# Minibinder substitutions against a DUF1450 domain-containing protein

The target was a DUF1450 domain-containing protein.

Target sequence: MGIILVEICEGSLINAIDVEAELESQYPEVAVISNECLMSCGLCTYSPFAIVNGKRVFAETPGACLEKIKAAIEAELKNLL

Starting binder sequence: SNNDIKRRIIEDLIRIATRVIELVIEKGIKKIKRGKSARAVIAKASRKIRRIIRIISDIIRAVLN

Predicted complex (target, then binder):
Amino acid sequence: MGIILVEICEGSLINAIDVEAELESQYPEVAVISNECLMSCGLCTYSPFAIVNGKRVFAETPGACLEKIKAAIEAELKNLL
Amino acid sequence: SNNDIKRRIIEDLIRIATRVIELVIEKGIKKIKRGKSARAVIAKASRKIRRIIRIISDIIRAVLN
Repeated sequence: MGIILVEICEGSLINAIDVEAELESQYPEVAVISNECLMSCGLCTYSPFAIVNGKRVFAETPGACLEKIKAAIEAELKNLL
Repeated sequence: SNNDIKRRIIEDLIRIATRVIELVIEKGIKKIKRGKSARAVIAKASRKIRRIIRIISDIIRAVLN
């Protein structure tokens, strides 16, 4: 068991979805932090993305990106066991 | 020894939690400097910090039991 940090950019297209509410309600181990500028500031306007425990996740649509974030969270949870 | 392993786990967890809380505070300060409502920013940061503390407390309790 450990803490899983999800970082999103406030300017990202993924913000069409309330990512914080969705992930924190489903995964007790998750803390979502939004920031104005992540390491890839220019990418926020081209593609939805997030960072899960330091690993970047990208997709073409906000919904697909959320599903990839969930998959990355579940992979991290397996490593904690 | 088993106690040494548990101590290391708790120390690492506290270090990680401290860094995450610092990030929440840093981001909150930047939002206030950019003109977002200080009251709203502080309320949201406080809720996030309490969540982090609950997560850490649950883990520490599990490790010690």

All structures were generated by modelling and all effects on binding were calculated from them, so neither was measured.

## Design 1: K48L

K48L was predicted to be tolerated. On the binder's second helix, K48 had formed salt bridges with target E20 and E24 and had both touched target V32 and hydrogen-bonded to its backbone. Leucine instead rested against target I33, while binder K44 lost its bridge to target E20. The new hydrophobic contact may have offset the polar losses. The starting sequence remained the working design.

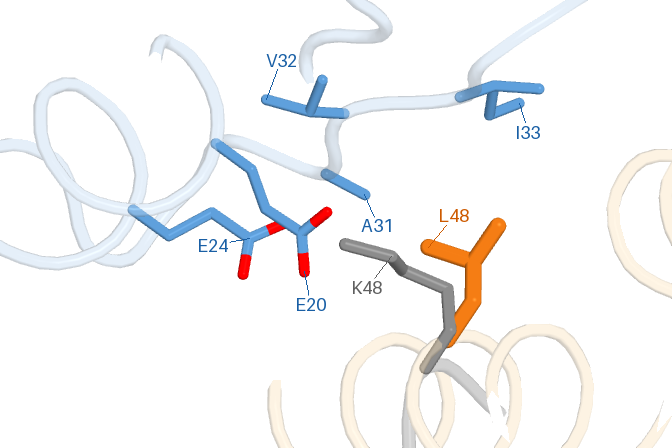
K48L beside target E20, E24, V32 and I33, with the old side chain in gray, the new one in orange and target residues in blue. Only one of the repeated predictions is pictured each time, with dashes for its possible hydrogen bonds; the discussion ignores those that don't recur across predictions.

## Design 2: I52Q

The calculation disfavored I52Q, and it was dropped. I52, a turn further along the second helix, had lain against target I3. With glutamine, the complex could not be modelled reliably, so the cause is uncertain, but a polar amide is probably a poor partner for that hydrophobic side chain.

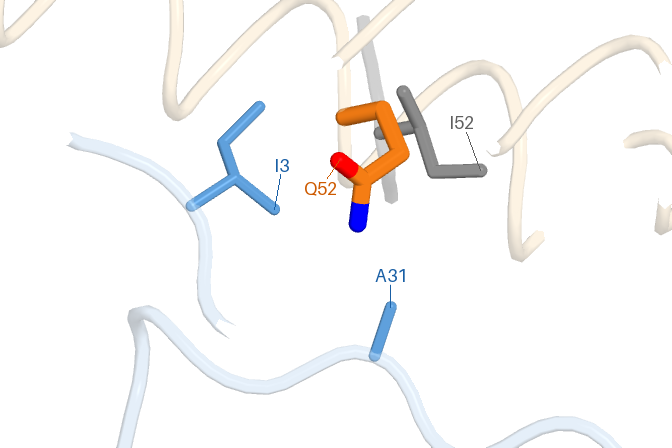
I52Q with target I3 and A31.

## Design 3: R51Y

For R51Y, the predicted effect was negative. This second-helix arginine had paired with the charge of target E24, leaned on that residue, and hydrogen-bonded to the target backbone at E24, Y27 and V30. The tyrosine variant had no dependable placement, plausibly because a neutral ring with one hydroxyl cannot replace a charged group that donates several hydrogen bonds. R51 stayed.

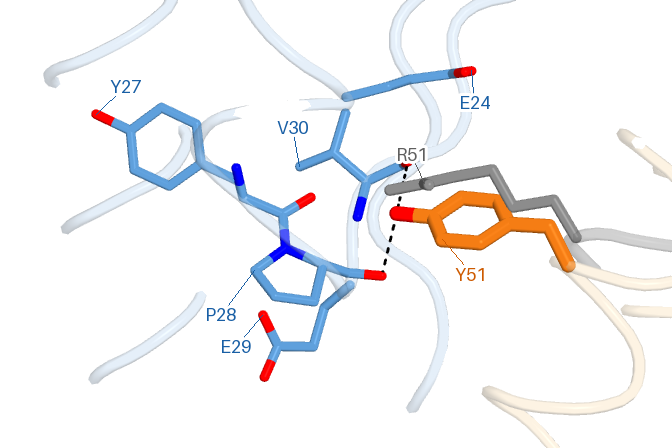
R51Y with target E24 and the stretch from Y27 to V30.

## Design 4: I55F

I55F made little difference to the prediction and was not kept. On the second helix, I55 had touched target E29, and phenylalanine also reached target I3 and P28. Among other shifts, binder V24 lost contact with target I33 and binder I59 with target G2. The ring's bulk may have cost as much as its added packing provided.

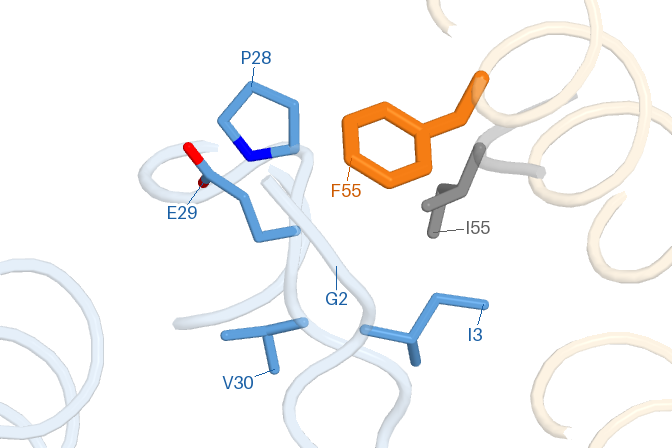
I55F with target I3, P28 and E29.

## Design 5: V24I

The calculation was indifferent to V24I, so valine stayed. Both side chains met target I33 from the first helix, and the extra carbon found no new partner. Elsewhere, polar contacts were exchanged without evident benefit, including binder R34 taking over target E10 from binder K31 and K36.

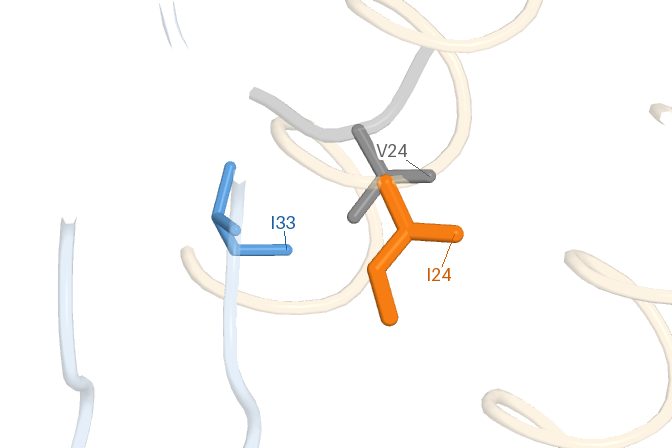
V24I next to target I33.

## Design 6: I59Y

I59Y had an essentially neutral predicted effect. Near the end of the second helix, I59 had covered target M1 and G2, whereas tyrosine touched only M1. The target's N-terminus seemed to accommodate a ring without rewarding it, and the working design was unchanged.

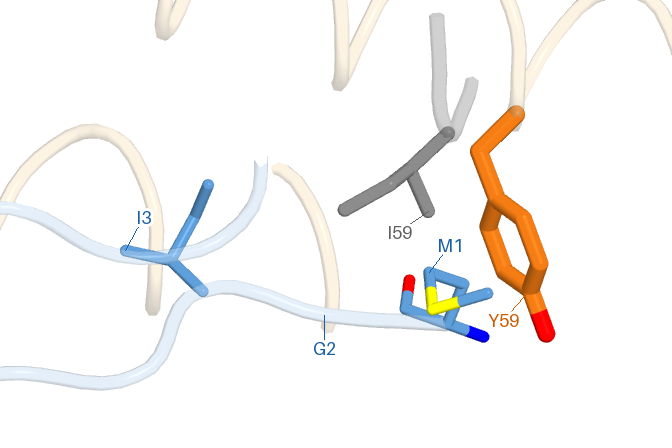
I59Y with target M1, G2 and I3.

## Design 7: I59L

I59L was tolerated in the calculation but not carried forward. Leucine preserved the contacts with target M1 and G2, and no others changed. Together with the tyrosine result, this suggested that side-chain shape mattered little here.

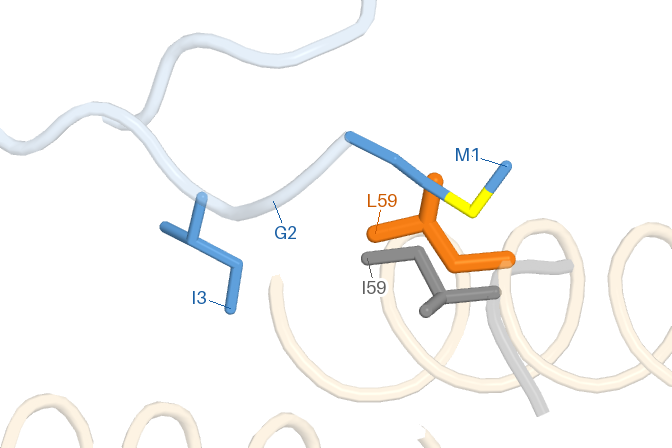
I59L with target M1, G2 and I3.

## Design 8: I55K

I55K was predicted to be damaging and was set aside. Isoleucine's contact with target E29 might suggest an opportunity for a salt bridge, but lysine gave no trustworthy model of the complex. With target I3 and P28 nearby, the site probably suited a nonpolar group better than a long, charged one.

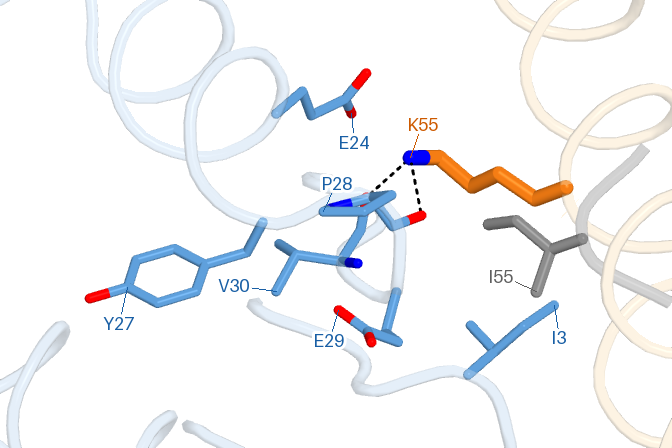
I55K with target I3, E24, P28 and E29.

## Design 9: I55V

The calculation strongly favored I55V, which entered the working design. Valine nestled against target I3, P28 and E29, where isoleucine had met only E29. Binder L23 also gained contact with target I33, and R34 replaced K31 and K36 as the binder's partner for target E10.

Phenylalanine had reached the same target residues without benefit, so those contacts alone did not explain the gain. Valine's smaller size may have let both helices settle more snugly onto the target.

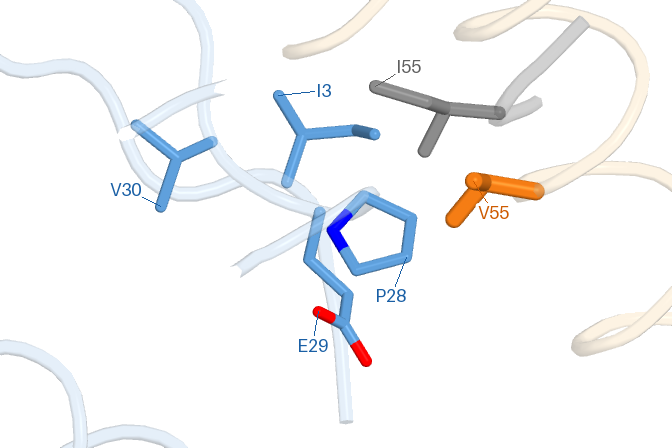
I55V with target I3, P28, E29 and V30.

## Design 10: R34K

R34K left the prediction about level with the working design, now carrying V55. At the end of the first helix, arginine had formed salt bridges with target E10 and E36, which lysine only grazed. Those bridges apparently contributed little, as is common for charge pairs exposed to water. R34 was retained.

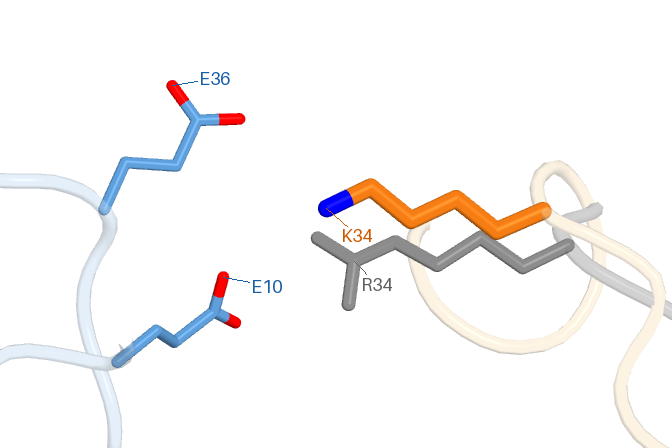
R34K with target E10 and E36.

## Design 11: V55R

The predicted effect of V55R was strongly negative, and valine stayed. In place of the fit against target I3, P28 and E29, the modelling found no convincing arrangement. As with lysine, length and charge probably conflicted with close packing, despite the neighboring glutamate.

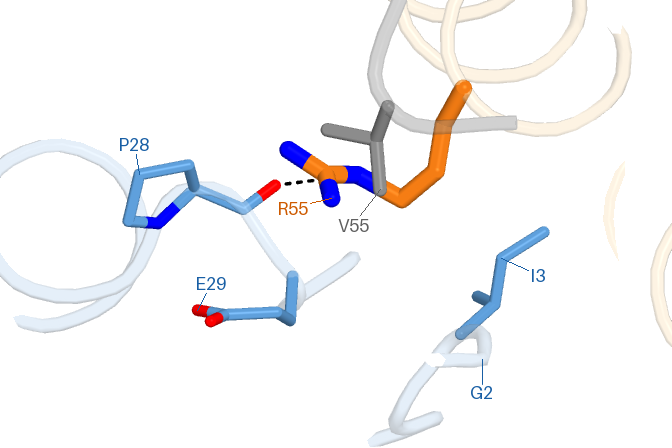
V55R with target G2, I3, P28 and E29.

## Design 12: K31D

K31D was predicted to be advantageous and joined I55V in the working design. On the first helix, K31 no longer had a consistent target partner. Aspartate sat near the like charge of target E10, so its own contact did not account for the gain.

Binder K27, one turn away, gained a salt bridge with target E10 and shifted its packing from target I33 to S34. Reversing the neighboring charge may have helped indirectly by repositioning this lysine.

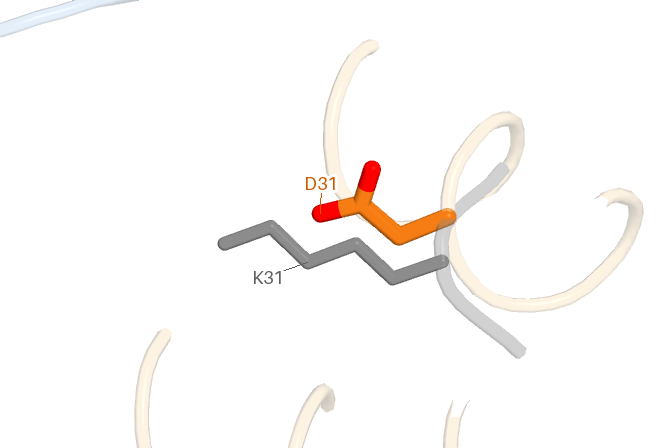
K31D, with no target residue near enough to be drawn.

## Design 13: R51L

R51L was heavily disfavored by the calculation and was discarded. In the working design, arginine had lain against target E24 and P28, formed a salt bridge with E24, and hydrogen-bonded to the target backbone at P28 and V30. The leucine variant could not be positioned with confidence. Like the tyrosine result, this implied that packing could not replace arginine's polar network.

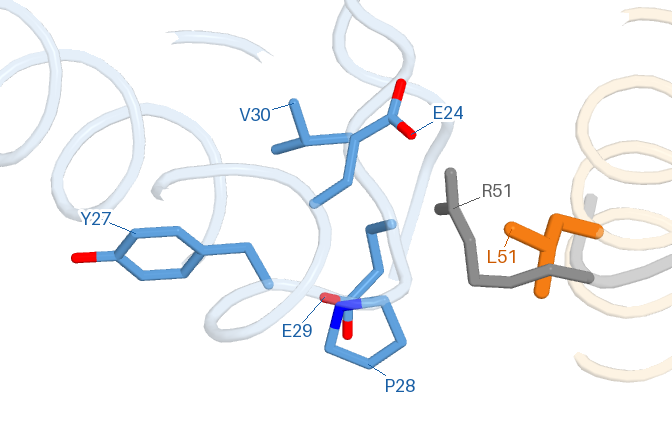
R51L with target E24, Y27, P28 and V30.

## Design 14: R39K

R39K produced no appreciable predicted change and was not adopted. Neither residue engaged the target consistently from this position early in the second helix, and the charge was conserved. Binder R51 stopped packing against target P28, at no apparent cost.

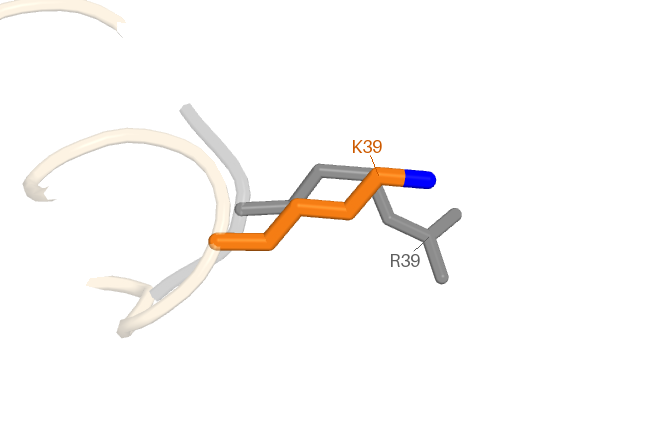
R39K, with no target residue within drawing range.

## Design 15: I16N

I16N had a positive predicted effect and was added to the working design. On the first helix, isoleucine had only brushed target I3. Asparagine both packed against it and hydrogen-bonded to its backbone. The small amide probably helped by satisfying a main-chain group that a hydrocarbon could not.

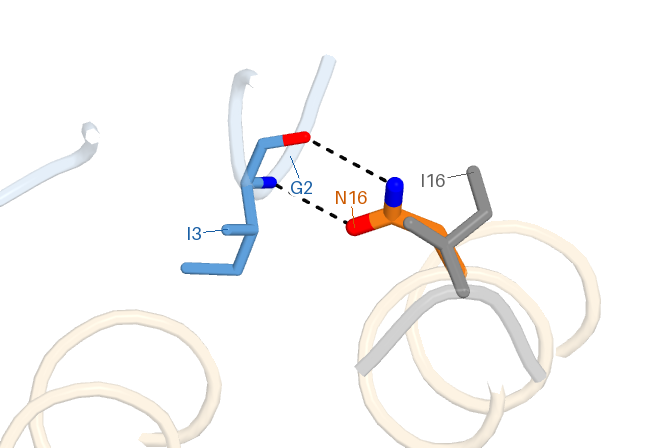
I16N with target G2 and I3.

## Design 16: N16L

N16L was predicted to be severely damaging, so N16 was kept. Leucine still touched target I3 but lost the backbone hydrogen bond, and a new contact between binder I59 and target M1 did not compensate. Since isoleucine and leucine both fell short of asparagine, the hydrogen bond was the likely difference.

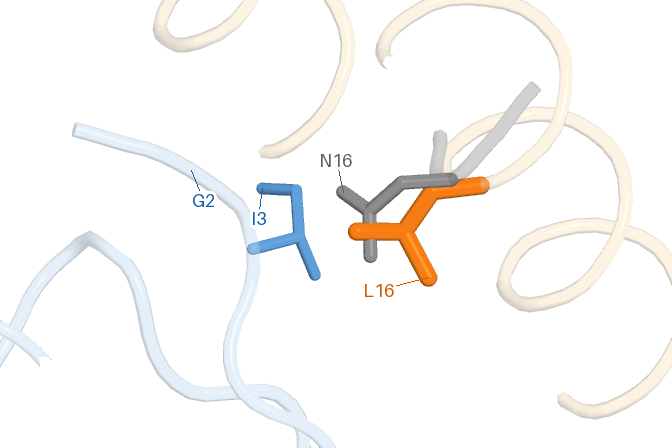
N16L with target G2 and I3.

## Final design: I16N+K31D+I55V

The best design overall carried I16N+K31D+I55V. The calculation favored it by a wide margin over the start, and its interface was modelled with confidence.

Final binder sequence: SNNDIKRRIIEDLIRNATRVIELVIEKGIKDIKRGKSARAVIAKASRKIRRIIRVISDIIRAVLN

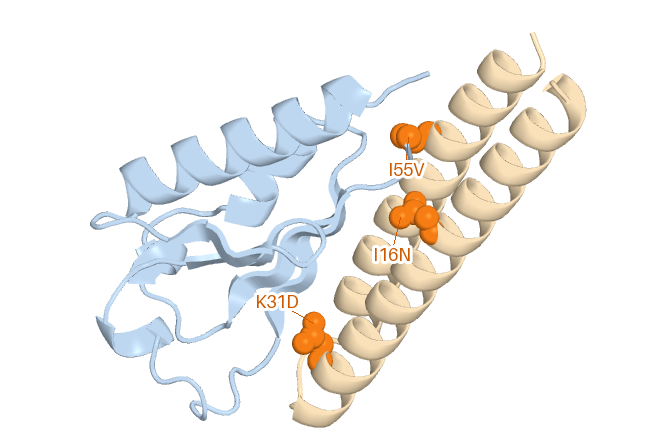
The whole final complex, with the target in pale blue, the binder in pale orange and the side chains of I16N+K31D+I55V as orange spheres.

## What the predictions favor against this target

The predictions favor close nonpolar packing around target I3, which binder V20, I52, V55 and I56 all touched in the final model. Position 55 did best with compact valine, and position 52 preferred isoleucine to glutamine. Binder L23 extended the packing to target L5 and I33, although it was never varied.

They also favor side chains that hydrogen-bond to the target backbone: asparagine at binder position 16 for target I3, and arginine at 51 for target P28 and V30, with its charge paired to target E24. Other salt bridges appeared more negotiable, since K48L and R34K were tolerated. Aspartate was preferred to lysine at binder position 31, possibly through the pairing of binder K27 with target E10. Binder positions 24, 39 and 59 were insensitive to the substitutions tried.

The choices to avoid in the binder, according to the predictions, are long, positively charged side chains at 55, a polar amide at 52, tyrosine or leucine at 51, and purely hydrophobic side chains at 16.